Client: How does a binder grip a helical surface made largely of glycine and alanine, with few side chains to hold or charges to pair with? That is the problem at this site on a SLATT domain-containing protein from Microbacteriaceae.

The target is: MADRGVRDEIRAEADRLEENATFGQQGNLEAAKLWTGWSWGLGSVIAVGSAVGGVLTFATDALQYLAGGLALLAAAATGVHGTLRPAKRAERAQSVAVQFLSVQDRARRLRRVDALTSTDDSVLRDRLDVIASQLDAARERADPTPRWAYRRAKRNIERDGGQTHRVDA

The starting minibinder is: PPPPSPEERKRLRKRAGIAEDHYAAFILHVRKIKRDRDEGDPPSDHSLFDLRVLHGGLALSLEAARSPFTPEDALREARDILTA

In silico complex, binder last:
Amino acid sequence: MADRGVRDEIRAEADRLEENATFGQQGNLEAAKLWTGWSWGLGSVIAVGSAVGGVLTFATDALQYLAGGLALLAAAATGVHGTLRPAKRAERAQSVAVQFLSVQDRARRLRRVDALTSTDDSVLRDRLDVIASQLDAARERADPTPRWAYRRAKRNIERDGGQTHRVDA
Amino acid sequence: PPPPSPEERKRLRKRAGIAEDHYAAFILHVRKIKRDRDEGDPPSDHSLFDLRVLHGGLALSLEAARSPFTPEDALREARDILTA
């Protein structure tokens, strides 16, 4: 009786850790997508602005002003790309998302497998503490998640459970 | 060759300004690559592609301006920055 009550509480806490890890993973995946998009977008502006601006420098009329504007745009985009460092932010967000996924998987295994076997309750408590510590470590590594990415992750989870269409292959 | 007309001189001065803007973009990108490499982040393929395109745009603008500064001069400056 008391052993089943403790196992039920351990499983409930593992479920909460799994949910928290899912929020962290989804938020960082959305942030990684955005920063990847910014990285390619700024790089494309640099390339197009430079190529087209260079060609238009031979123009004699209004197109010559466009050439100057495109050159300045390429310079500004280069400066923004260097300051924002979107590729590095995307890589960090993706790395943190993988950490959250690991926590999610371990919490799910504890809830669905370890707690349903003959594993001793003290071992289950120790494993739960490790998972909680790993969740806290992942949160400390995360950059401040932009509020739009958090809202998007929350919307994805609430709309269809966030994992309704998990792809096996 | 005959000296350029007043209108042609005005046009060439404007093109020289455009070439200066292209040079700034090129050098900013080179300095970004050096900074990132010094921090342990080697340049990505996309960043190297952008460097080549920036140099191409600069080369075209220098030609349009009839600049005595050559695209090879810009590459030499970039090499000096990257090896400093």
């Amino acid at each position: 009786m008391a052993d089943r009550g403790v196992r039920d509480e351990i499983r409930a806490e593992a479920d909460r850790l799994e949910e928290n890890a899912t929020f962290g993973q989804q938020g960082n995946l959305e942030a990684a997508k955005l920063w990847t998009g910014w990285s390619w977008g700024l790089g494309s502006v640099i390339a197009v602005g430079s190529a087209v601006g260079g060609v238009l420098t031979f123009a004699t009329d209004a197109l010559q002003y466009l050439a100057g504007g495109l050159a300045l745009l390429a310079a500004a985009a280069t400066g923004v790309h260097g300051t924002l460092r979107p590729a590095k932010r995307a890589e960090r967000a993706q790395s943190v998302a993988v950490q959250f996924l690991s926590v999610q998987d371990r919490a799910r295994r504890l809830r669905r497998v370890d707690a349903l076997t003959s594993t001793d309750d003290s071992v289950l408590r120790d494993r739960l503490d490790v998972i909680a510590s790993q969740l806290d470590a992942a949160r400390e590594r995360a950059d401040p998640t932009p509020r739009w990415a958090y809202r998007r992750a929350k919307r994805n989870i609430e709309r269809d459970g966030g994992q309704t269409h998990r792809v096996d292959a | 060759p005959p000296p350029p007309s007043p209108e042609e001189r005005k046009r060439l001065r404007k093109r020289a300004g455009i070439a200066e803007d292209h040079y700034a973009a090129f050098i900013l990108h080179v300095r970004k690559i050096k900074r990132d490499r010094d921090e342990g982040d080697p340049p990505s393929d996309h960043s190297l592609f952008d460097l080549r395109v920036l140099h191409g745009g600069l080369a075209l603008s220098l030609e349009a301006a009839r600049s005595p500064f050559t695209p090879e001069d810009a590459l030499r400056e970039a090499r000096d920055i990257l090896t400093a």

Consultant: The binder lays two helices across that surface, from target Phe58 and Gln64 at one end to Trp40, Arg85 and Lys88 at the other. Every structure and outcome here is computed rather than measured, so each statement about binding is a prediction.

Client: What does L60I do, in the second helix?

Consultant: The modelled interaction gets much weaker. Binder Leu60 rests against target Gly54, Val55 and Phe58, and with isoleucine the binder has no reliable placement. Both side chains are hydrophobic, so branching nearer the backbone probably spoils the fit.

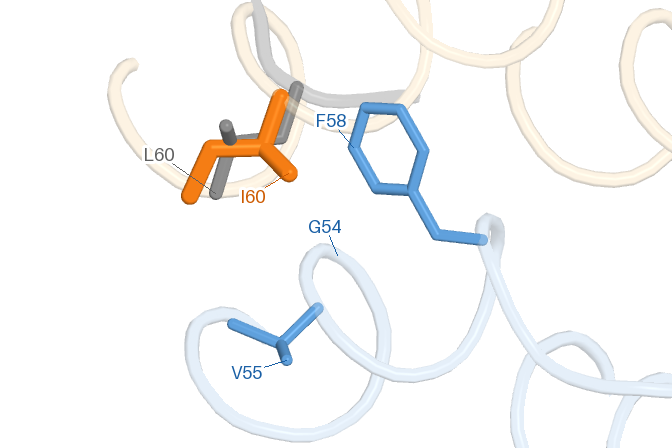
L60I beside target Gly54, Val55 and Phe58, with the old side chain gray, the new one orange and target residues blue. Here and below, any dashes link polar atoms that lie close in one sampled model; only those that persist from model to model count as bonds in the text.

Client: And L54V/G57A, in the same helix?

Consultant: The pair is predicted to destabilize the complex. Binder Leu54 lies against target Ile46 and Ser50, while binder Gly57 just grazes target Ser50 and Gly54. The variant's placement is uncertain. Valine may lack reach, or alanine's methyl may crowd the interface, but their effects cannot be separated.

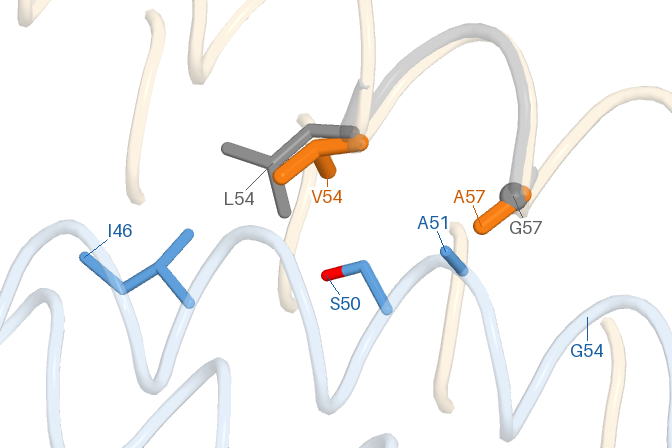
L54V/G57A near target Ile46, Ser50, Ala51 and Gly54.

Client: What about R11E, a charge reversal in the first helix?

Consultant: The predicted effect is positive, and this becomes the running best. Binder Arg11 leans on target Thr60, whereas glutamate hydrogen-bonds to target Gln64. That bond may contribute, although binder Arg15 loses its bond to the backbone of target Ala59.

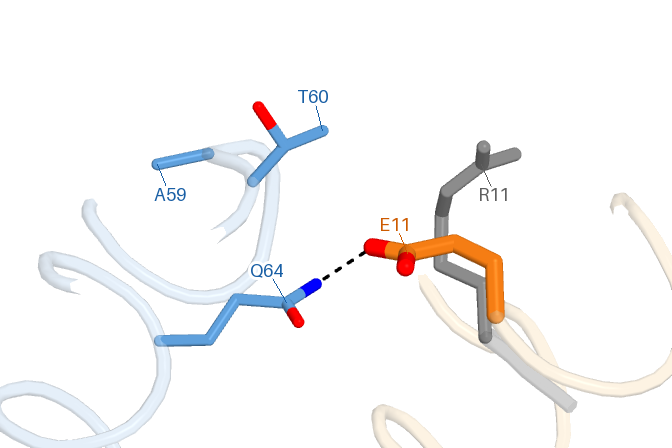
R11E with target Ala59, Thr60 and Gln64.

Client: How does D50E fare, in the second helix?

Consultant: It is expected to hurt. Binder Asp50 touches target Gly43 and Ile46. Glutamate keeps only Gly43, and binder His46 loses its own contact with that glycine. The longer acid seems to fit this nonpolar patch less well.

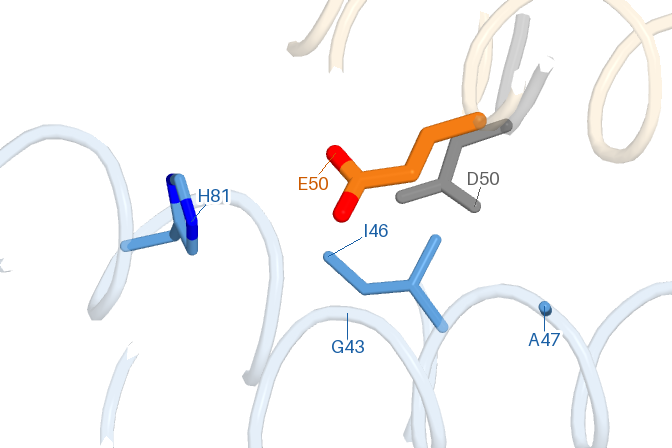
D50E near target Gly43, Ile46, Ala47 and His81.

Client: What happens with S61E, further along that helix?

Consultant: The predicted effect is strongly negative. Binder Ser61 sits against target Thr57, and the variant has no dependable docked arrangement. There is probably too little room for a long, charged side chain.

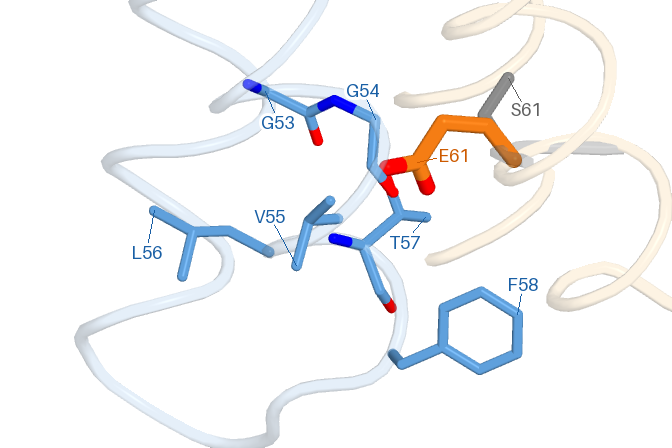
S61E, overlaid on the earlier design's pose, beside target residues Gly53 through Phe58.

Client: And R35T/L54Y, one replacement in each helix?

Consultant: Together they are predicted to destabilize the complex severely. Binder Arg35 hydrogen-bonds to the backbone of target Gly82, despite the nearby positive charge of target Arg85, and binder Leu54 meets target Ile46 and Ser50. Threonine may fall short of that backbone, or tyrosine may be too bulky. The variant's geometry is uncertain, and neither replacement can take the blame alone.

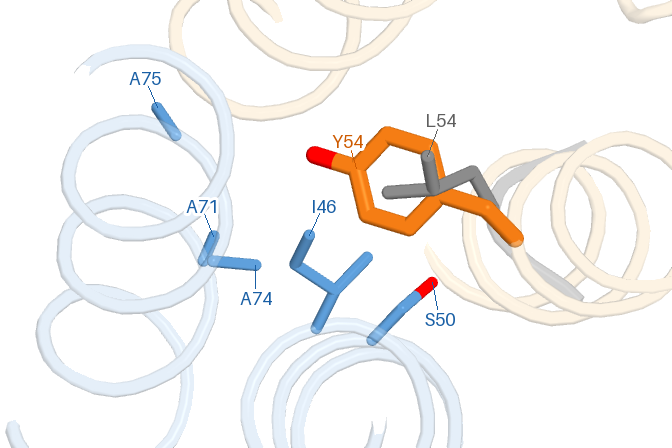
L54Y, overlaid on the earlier design's pose, near target Ile46, Ser50, Ala71, Ala74 and Ala75.

Client: What does D21I do, midway along the first helix?

Consultant: The modelled interaction gets stronger, so D21I joins R11E in the running best. Both side chains contact target Ala71 and Leu72. Isoleucine likely suits these nonpolar partners because it avoids the cost of stripping water from a charge. The gain comes even though binder Ala25 and Leu28 lose contact with target Ala74 and Thr78, respectively.

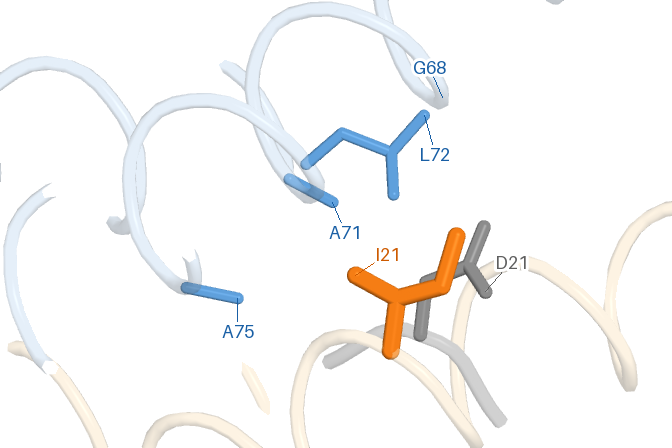
D21I with target Gly68, Ala71, Leu72 and Ala75.

Client: And H22L, next door?

Consultant: The predicted effect is neutral, so histidine stays. Binder His22 touches target Ser50, Gly53 and Ala71, and leucine keeps all but Gly53. Binder Ile18 also loses target Ala67, binder Asp50 loses target Ile46, and the backbone of binder Val53 loses its hydrogen bond to target Ser50. Greater hydrophobicity may offset those losses.

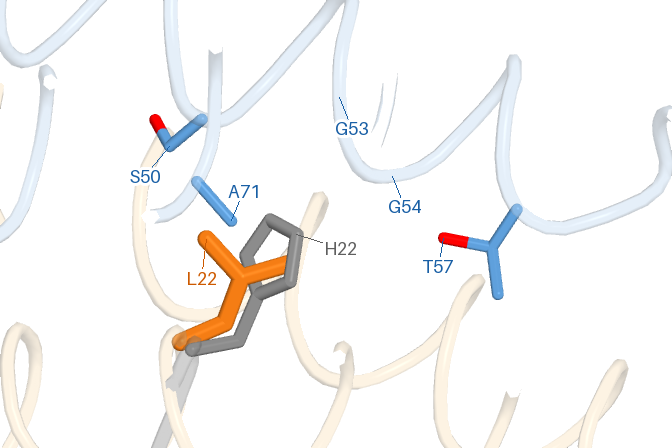
H22L near target Ser50, Gly53 and Ala71.

Client: What about H46Q/D50L, early in the second helix?

Consultant: This pair is predicted to stabilize the complex, and both replacements enter the running best. Binder His46 rests on target Trp40, whereas glutamine hydrogen-bonds to the side chain and backbone of target Ser39. Binder Leu50 keeps aspartate's contacts with target Gly43 and Ile46 and adds Ala47, though binder Val53 loses target Ala51. The new bonds, the better hydrophobic match or both could be responsible.

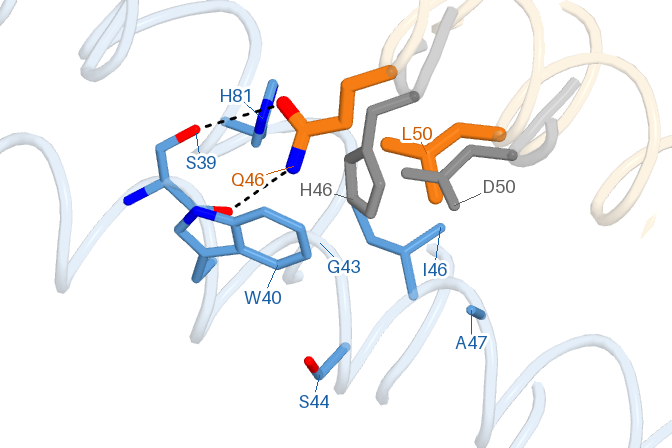
H46Q/D50L with target Ser39, Trp40, Gly43, Ile46 and Ala47.

Client: How does E11Q compare?

Consultant: The modelled interaction is about as strong, and glutamate stays. Glutamine keeps the hydrogen bond to target Gln64 and adds one to the backbone of Ala59. A negative charge therefore seems unnecessary here.

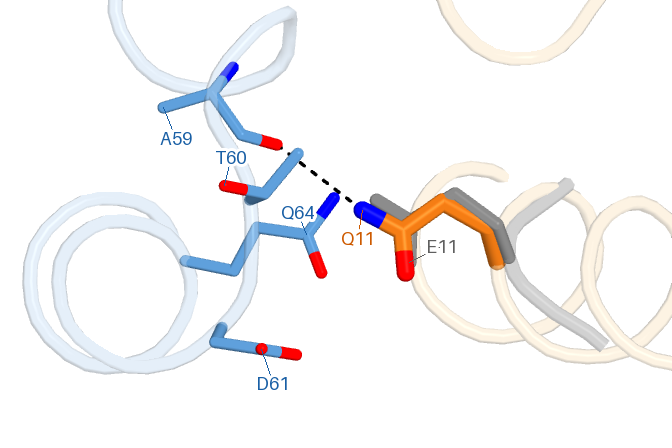
E11Q near target Ala59, Thr60, Asp61 and Gln64.

Client: And R15T/R35T, both in the first helix?

Consultant: That is expected to hurt badly. Binder Arg15 lies against target Thr57 and Phe58 and hydrogen-bonds to their backbone, while binder Arg35 bonds to the backbone of target Gly82 and touches Arg85. With both threonines, no trustworthy complex emerges. They probably cannot span those distances, though either loss could dominate.

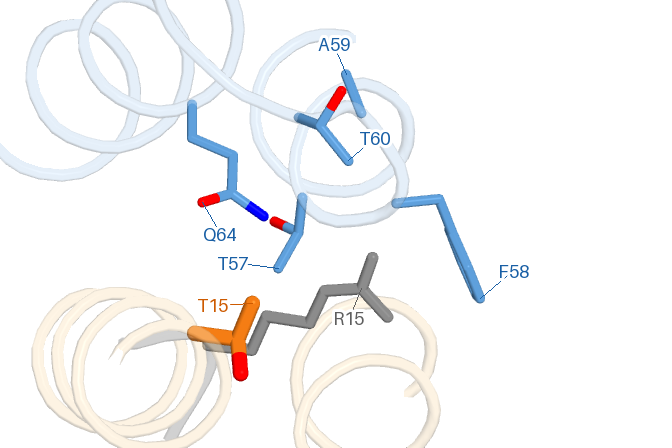
R15T with target Thr57, Phe58, Ala59, Thr60 and Gln64.

Client: What does K14R do, in the same helix?

Consultant: Predicted stability hardly changes, so lysine remains. Binder Lys14 rests against target Gln64, and arginine hydrogen-bonds to it. Such a bond may be worth little when water can supply a similar one.

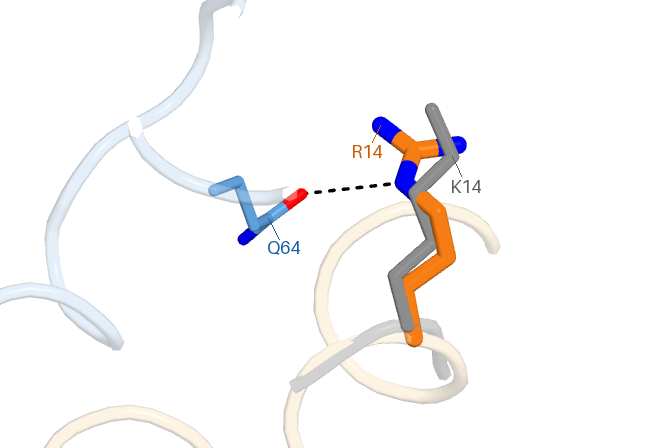
K14R beside target Gln64.

Client: What about E11R, restoring the starting residue?

Consultant: It is expected neither to help nor to hurt, and the running best keeps glutamate. Arginine gives up the bond to target Gln64 and only brushes it and Thr60. Binder Arg15 regains its bond to the backbone of target Ala59, while binder His22 loses target Gly53. Glutamate's earlier advantage may depend on the surrounding sequence, but the contacts do not show why.

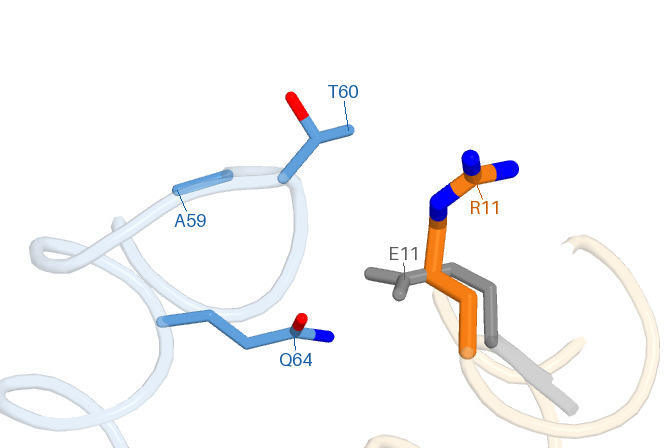
E11R near target Ala59, Thr60 and Gln64.

Client: And E63Y, late in the second helix?

Consultant: The prediction is essentially unchanged, so it is not carried forward. Binder Glu63 lies against target Phe58, and tyrosine only skims that ring. Nearby aromatic side chains do not necessarily stack.

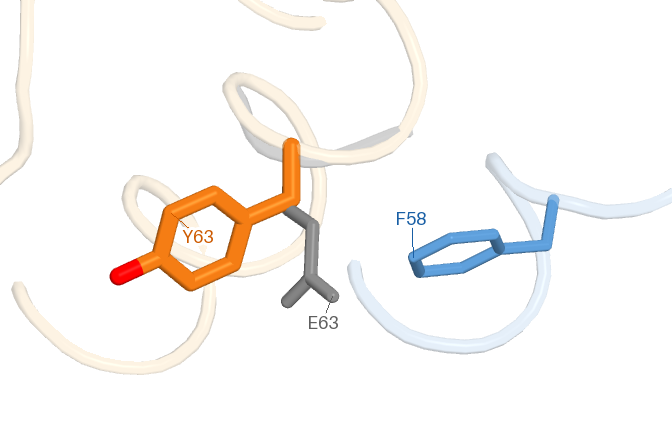
E63Y beside target Phe58.

Client: How about E63R?

Consultant: The predicted effect is again neutral, and glutamate stays. Arginine touches target Phe58 as glutamate does, suggesting that the sign of the charge matters little here.

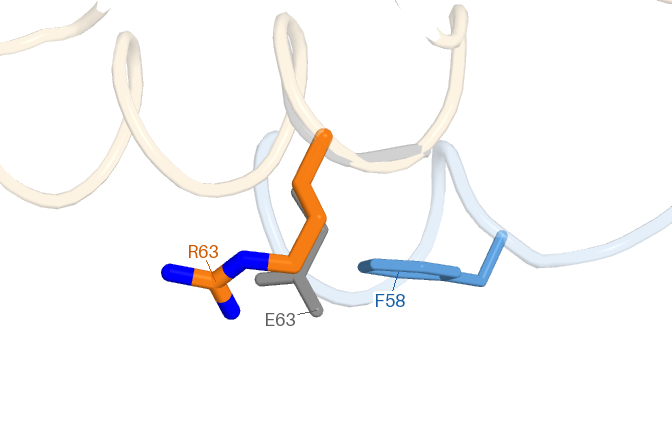
E63R beside target Phe58.

Client: What happens with H22N/R35Y, in the first helix?

Consultant: The modelled interaction gets far weaker, and the binder cannot be placed with confidence. Asparagine may cover target Ser50, Gly53 and Ala71 less well than binder His22 does, and tyrosine may forfeit the bond from binder Arg35 to the backbone of target Gly82. Every variant replacing Arg35 fares much worse, but each carries another replacement, so its importance remains an inference.

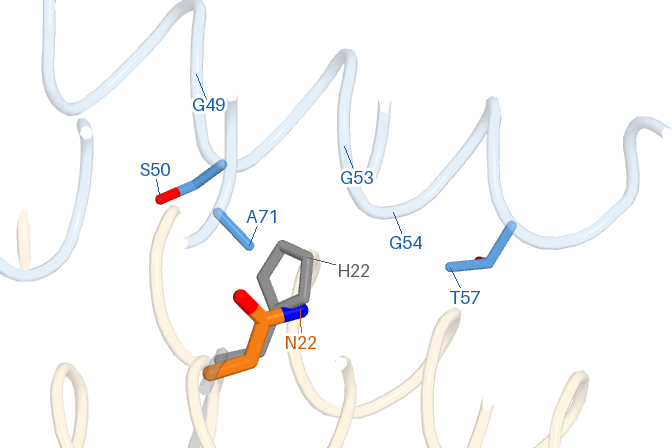
H22N near target Ser50, Gly53, Gly54, Thr57 and Ala71.

Client: Which design ranks best overall?

Consultant: The one carrying R11E/D21I/H46Q/D50L. Its interface is modelled with confidence, and its predicted interaction is far stronger than the starting design's.

Its sequence is: PPPPSPEERKELRKRAGIAEIHYAAFILHVRKIKRDRDEGDPPSDQSLFLLRVLHGGLALSLEAARSPFTPEDALREARDILTA

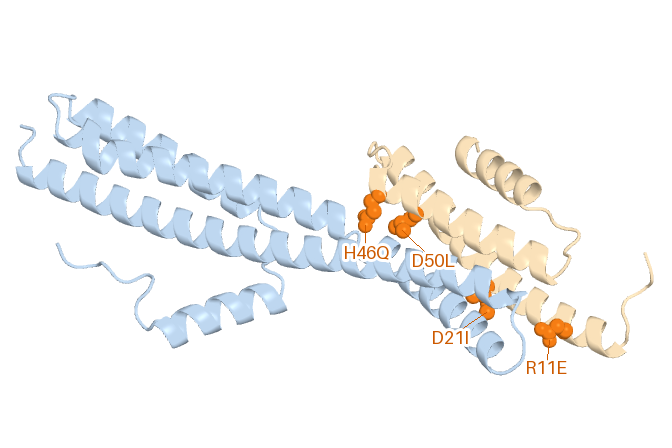
The whole final complex, with the target pale blue, the binder pale orange and the side chains of R11E/D21I/H46Q/D50L as orange spheres.

Client: So what does this target want from a binder?

Consultant: The predictions favor well-fitted aliphatic side chains over its nonpolar surface: binder Ile21 on target Ala71 and Leu72, and binder Leu60 on target Gly54, Val55 and Phe58. They also favor, as a pair, binder Leu50 on the patch around target Ile46 and binder Gln46 bonding to target Ser39.

Toward the ends, they favor keeping binder Arg15 and Arg35, which reach the target's backbone, although the evidence for these, as for binder Leu54 and Gly57, comes from paired replacements. Binder Asp36, Glu39 and Asp41 form modelled salt bridges with the target's Arg85 and Lys88 patch, but no variant tests them. Binder positions 11, 14 and 63 tolerate the polar alternatives tried.

The predictions argue against isoleucine at binder position 60, glutamate in place of the small serine at 61, and acids at 21 or 50, where the target offers mostly nonpolar partners.